# Mutating a minibinder against a Myroides DUF4402 domain-containing protein

The target was a DUF4402 domain-containing protein from Myroides: MKPIILFLFLVLSSAFARAQQSADSLLKIVLTPIQSIKVNAAQHEVNLEFDSTLDYTHGVISSQEDHLEVMSSQMYEVRVGASTDLTNQHESIDLNLINLTPSLGSIGEPRENINLSEVQLSLSDTHMIRSEQGDVKRSYNIDYKMEADNQLMNKTQGEYNTIITYTILSL

The starting binder had 69 residues: NPEIDALEAAARAATDEEGFEAVFLRLEDASQRESDPELRSRLYRIFSKLQKAAREYRRRERARGGGRR

Structure prediction before any mutation:
Amino acid sequence: MKPIILFLFLVLSSAFARAQQSADSLLKIVLTPIQSIKVNAAQHEVNLEFDSTLDYTHGVISSQEDHLEVMSSQMYEVRVGASTDLTNQHESIDLNLINLTPSLGSIGEPRENINLSEVQLSLSDTHMIRSEQGDVKRSYNIDYKMEADNQLMNKTQGEYNTIITYTILSL
Amino acid sequence: NPEIDALEAAARAATDEEGFEAVFLRLEDASQRESDPELRSRLYRIFSKLQKAAREYRRRERARGGGRR
């Protein structure tokens, strides 16, 4: 009689144990490098107009708010260069009269690990912005300043043009 | 930045050619002394807005025939 009671107790105790089965699945996450830069479509043409004595005395500034938008999965640098001197097909004006000044735009939280440099425009790509951190979405303002200079005196009136190219590089 | 705030206020208050030139001179001086790109950009933005205001003032003066004397 004791062995039967002990057996029934052991059988009943094992019935309270939870039967458990498990299976595994591999979770794979793939991080792909992303780099992109664009110029604000509303600002694809930047005009610096000398239209008065004050302009020829003090120079001209065109402030382009949120001019650049960047996206980078890594630390990055932005460089800037021009395709030619300013030209009307007959005469030219030196690029060195133009200075570009970057500042933080309205998109993206301010942070201390962004380095901004004023750039004198040239035919060579020159670093302007360095970020020690990636950005999902960030904008930069660019101020285009053209200096007053005697080189502008005696130039044929009208438009002088170049193409400005902004390039993003991963670091 | 109290200096830049004052320059912005002065730029908004300028209404004639003498006023515009006075503020341009102050902006030029402040810009030459400023080494921080962010504060320099604020000064350039004020400068750019003031140039637009001065250009608009001159267009109004020409429309009144002020340039025919």

The binder's helix 2 rested on target L54 and H58. Helix 3 crossed the target strands bearing I61, T101, S103 and D143, and reached an acidic patch formed by target E49, D51 and D55.

All structures and effects on binding were computed, not measured. Each step mutated the reference, meaning the best design so far.

## Step 1: R to E at position 40

Given this mutation, the binder was predicted to bind worse. R40 had formed a salt bridge with target E118, so a glutamate may have introduced repulsion. The variant could not be placed reliably, leaving that explanation tentative.

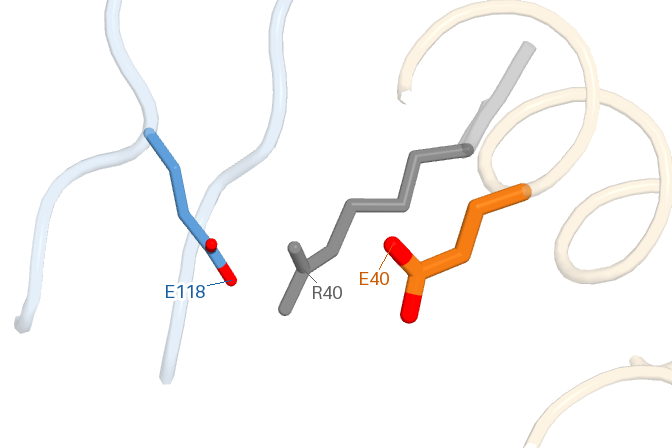
R to E at position 40 near target E118, with the old side chain gray, the new one orange and target residues blue. Only one of the repeated predictions is pictured each time, with dashes for its possible hydrogen bonds; the text goes by what most predictions agree on, which may be fewer bonds.

## Step 2: E to S at position 28

This variant left predicted affinity about level and was not kept. E28 had lain against target H58 and hydrogen-bonded to it, whereas serine made no lasting contact. Either that interaction mattered little, or new contacts from binder S48 and R55 compensated.

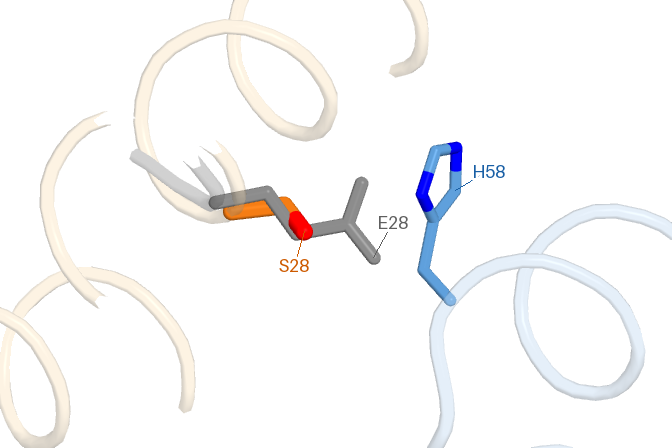
E to S at position 28, beside target H58.

## Step 3: S to H at position 48

When histidine was introduced, modelled binding was essentially unchanged, and the reference stood. S48 had touched target I61 and hydrogen-bonded to its backbone. Histidine spread over target I61, S62 and S63 and bonded to the S63 backbone instead. Binder Q51 lost its bond to target G59, perhaps offsetting the wider contact.

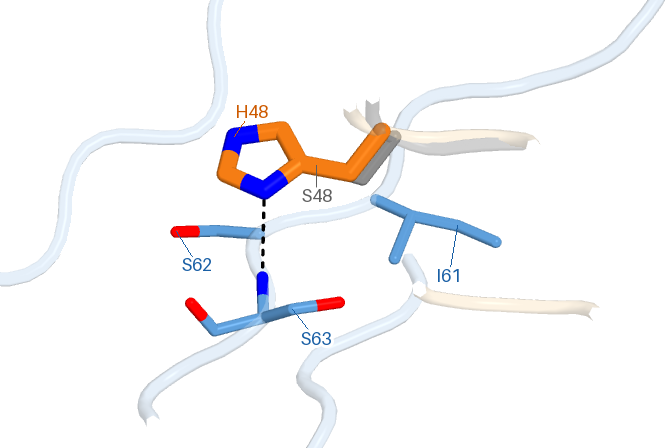
S to H at position 48, with target I61, S62 and S63.

## Step 4: Y to E at position 44

With glutamate here, the binder was expected to bind far worse. Y44 had nestled among target I61, T101, D143 and K145. No dependable arrangement emerged for the variant, but exchanging a broad ring for a negative charge near D143 plausibly cost packing and added repulsion.

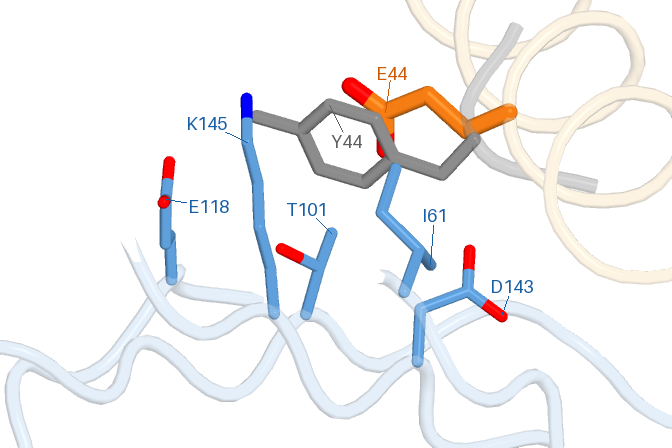
Y to E at position 44, among target I61, T101, E118, D143 and K145.

## Step 5: Q to L at position 51

This variant brought a large loss of predicted affinity. Q51 had hydrogen-bonded to the backbone of target G59 and I61 while touching V60. Leucine's side chain cannot make such bonds, a likely cause, although the variant's placement was uncertain.

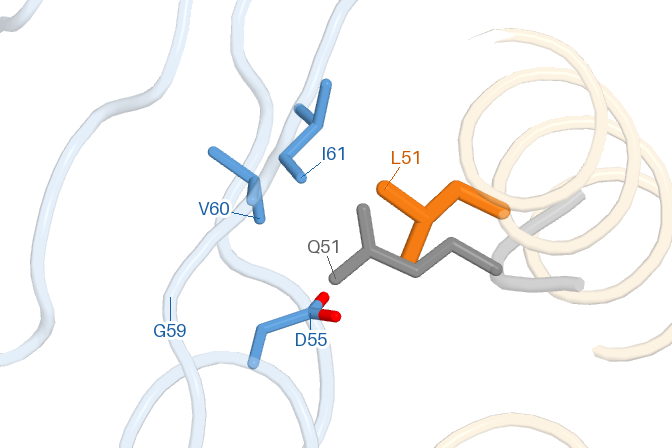
Q to L at position 51, with target D55, G59, V60 and I61.

## Step 6: F to M at position 47

When methionine was introduced, modelled binding improved greatly, and the variant became the reference. F47 had touched target H58 and I61, while M47 touched only I61. Neighbouring binder S48, however, gained packing against target S62 and S63 and a bond to the S63 backbone. A flexible side chain may have let the helix settle better along the strand. The gain came despite some lost contacts, including the salt bridge from binder R40 to target E118.

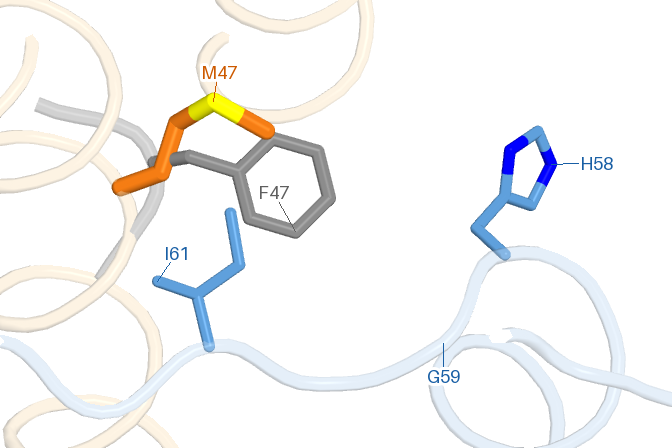
F to M at position 47, with target H58, G59 and I61.

## Step 7: S to T at position 48

Given threonine, the binder was predicted to bind worse than the new reference. T48 retained the backbone bonds to target I61 and S63 and added a bond to S63, but stopped packing against either. Binder Y44 also lost touch with target T101. The extra methyl group may have disturbed a close fit.

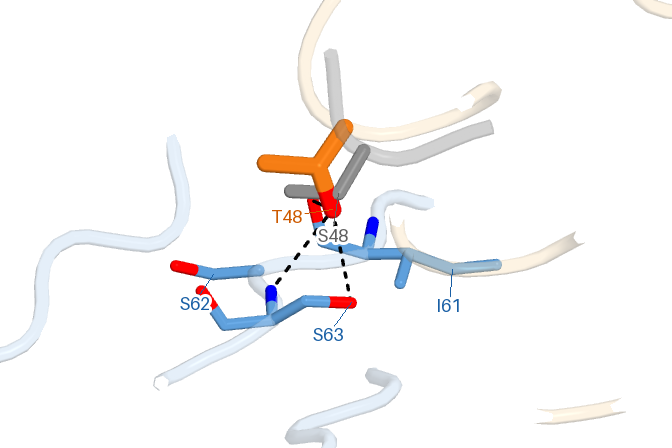
S to T at position 48, with target I61, S62 and S63.

## Step 8: S to A at position 41

This variant roughly matched the reference in predicted affinity and was set aside. S41 had hydrogen-bonded to target D143, whereas alanine only grazed S103 and D143. The backbone of binder Y44 gained a bond to target S63. The serine hydroxyl appeared dispensable when its replacement was small.

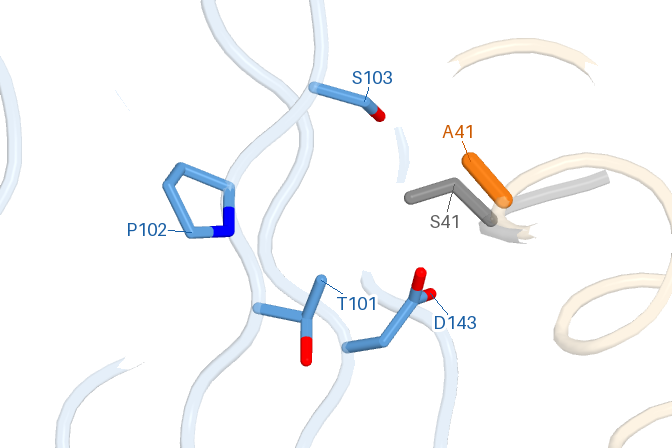
S to A at position 41, with target T101, P102, S103 and D143.

## Step 9: R to K at position 58

When lysine was introduced, modelled binding weakened sharply. R58 had formed salt bridges with target D51 and D55, touched S52 and bonded to the D51 backbone. Lysine kept only the backbone bond, and binder S48 lost some packing. Positive charge alone seemed insufficient, perhaps because arginine's broad guanidinium group can engage several partners at once.

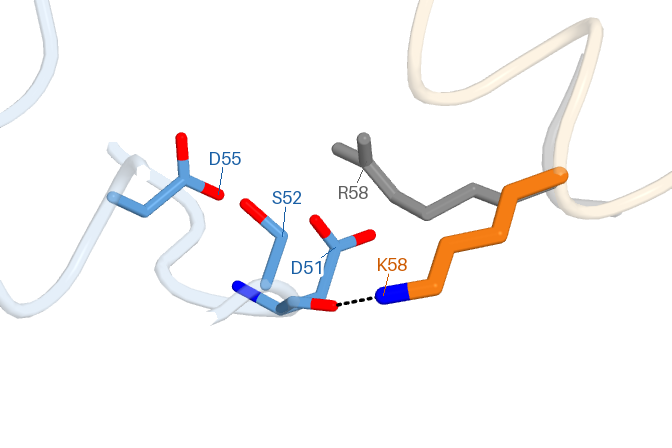
R to K at position 58, with target D51, S52 and D55.

## Step 10: S to M at position 48

With methionine here, the binder was expected to bind far worse. M48 still lay against target I61, S62 and S63, but serine's bonds to their backbone were gone. Packing alone apparently could not replace that polar attachment.

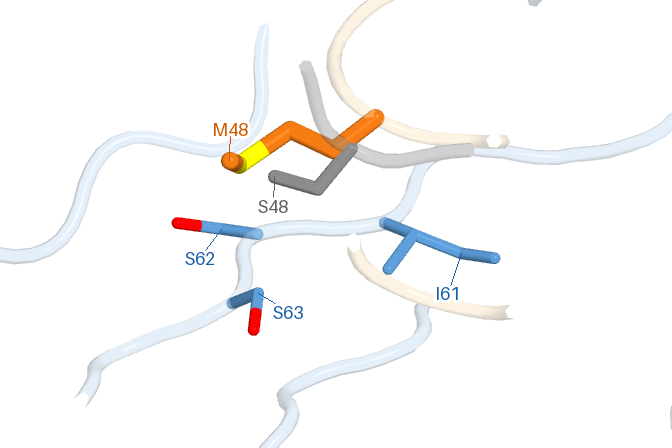
S to M at position 48, with target I61, S62 and S63.

## Step 11: S to Q at position 48

This variant showed a steep loss of predicted affinity. Glutamine can hydrogen-bond, but may have been too long to reproduce serine's bonds to target I61 and S63. The modelled complex was too uncertain to confirm this.

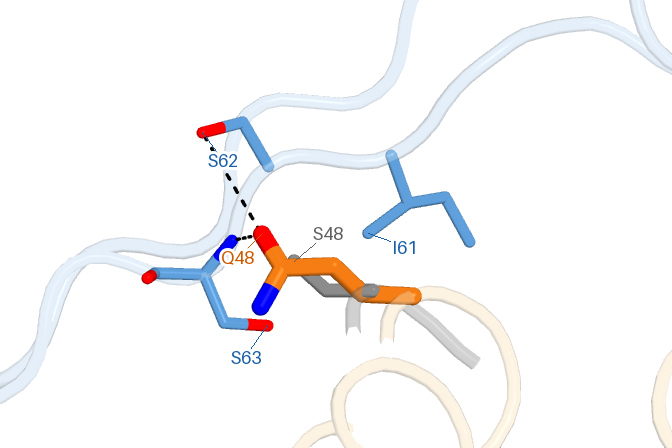
S to Q at position 48, with target I61, S62 and S63.

## Step 12: P to I at position 37

When isoleucine was introduced, modelled binding improved greatly, and I37 joined M47 in the reference. Proline had made no consistent contact, whereas isoleucine reached target T101, P102, L116 and S117. Binder E38 also gained packing against target S103 and L104. The branched hydrophobic side chain probably extended the interface over previously unused surface.

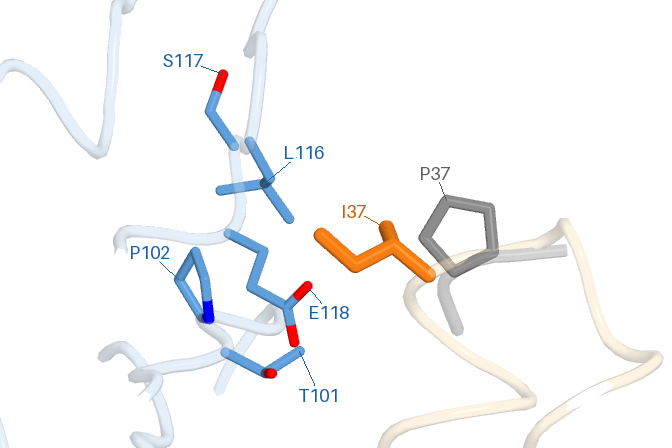
P to I at position 37, with target T101, P102, L116, S117 and E118.

## Step 13: Q to W at position 51

Given tryptophan, the binder was predicted to bind far worse. W51 touched target L54, D55 and V60 and hydrogen-bonded to D55, but gave up glutamine's backbone bonds to G59 and I61. Binder M47 lost its packing on target I61, and S48 its bond there. As with leucine, the result suggested that glutamine's backbone bonds were hard to replace.

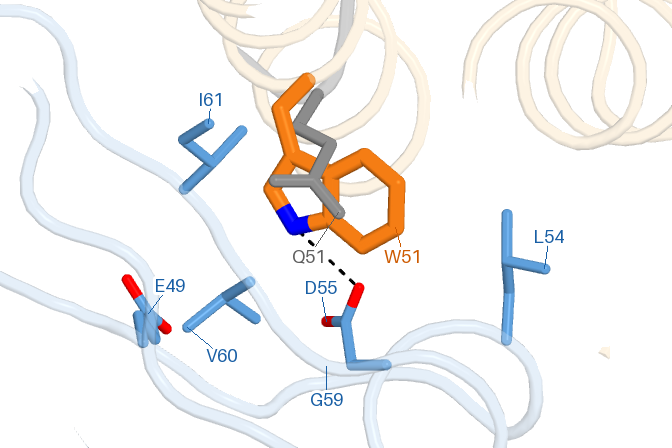
Q to W at position 51, with target L54, D55, G59, V60 and I61.

## Step 14: R to E at position 55

This variant lost predicted affinity. R55 had rested against target E49 and D51 and bonded to the E49 backbone. Glutamate put a negative charge near target E49, D51 and D55, making repulsion a likely cause.

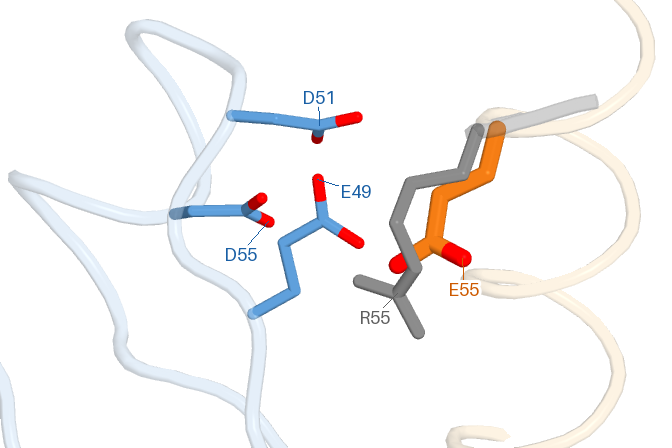
R to E at position 55, with target E49, D51 and D55.

## Step 15: M to F at position 47

When phenylalanine was restored, modelled binding weakened. Both side chains touched target I61, but with F47, binder S48 lost its packing against target S62 and S63. Although binder R55 gained a salt bridge with target D55, the result supported the inference from step 6 that methionine helped its neighbour fit.

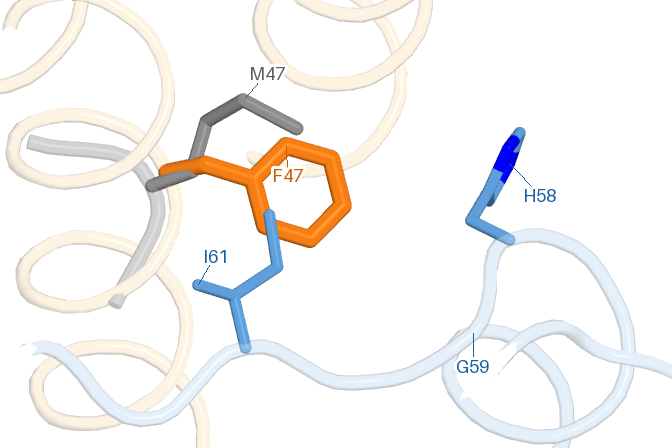
M to F at position 47, with target H58, G59 and I61.

## Step 16: S to N at position 41

With asparagine here, the binder was expected to bind far worse. N41 kept serine's bond to target S103 but lost the one to D143, and binder I37 lost contact with target T101, P102 and L116. Since alanine had been tolerated in an earlier reference, added bulk seemed a likelier cause than the missing bond.

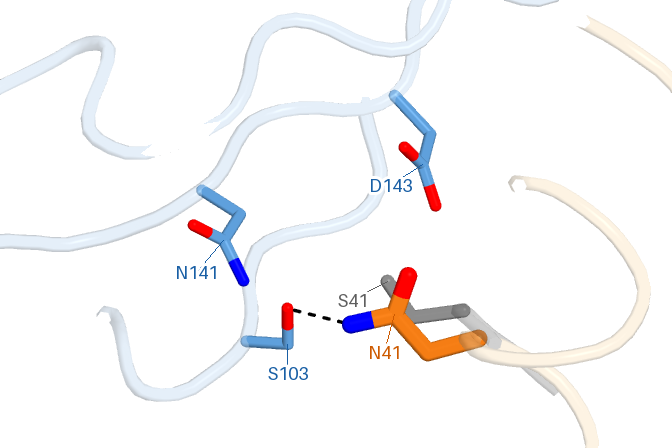
S to N at position 41, with target S103, N141 and D143.

## The final design

The best design carried F to M at position 47 and P to I at position 37, and was predicted to bind far better than the start, with a confidently modelled interface.

Its sequence was: NPEIDALEAAARAATDEEGFEAVFLRLEDASQRESDIELRSRLYRIMSKLQKAAREYRRRERARGGGRR

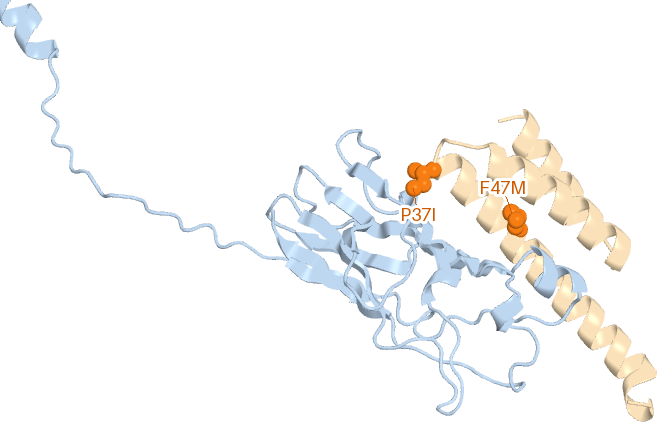
The final complex, with the target pale blue, the binder pale orange and the side chains that differ from the start as orange spheres.

## What this target wants from a binder

The predictions favored a helix 3 fitted closely along the target's strands. For packing, they preferred hydrophobic isoleucine at binder position 37, aromatic tyrosine at 44 and flexible methionine at 47. For hydrogen bonds to the target backbone, they favored glutamine at 51 and serine at 48, although histidine matched serine in the starting design. Position 41 suited a small residue, and arginines at 55 and 58 suited the acidic patch. On helix 2, binder E28 appeared replaceable.

The predictions argued against glutamate at binder positions 40, 44 and 55, asparagine at 41, lysine at 58, leucine or tryptophan at 51, and threonine, methionine or glutamine at 48.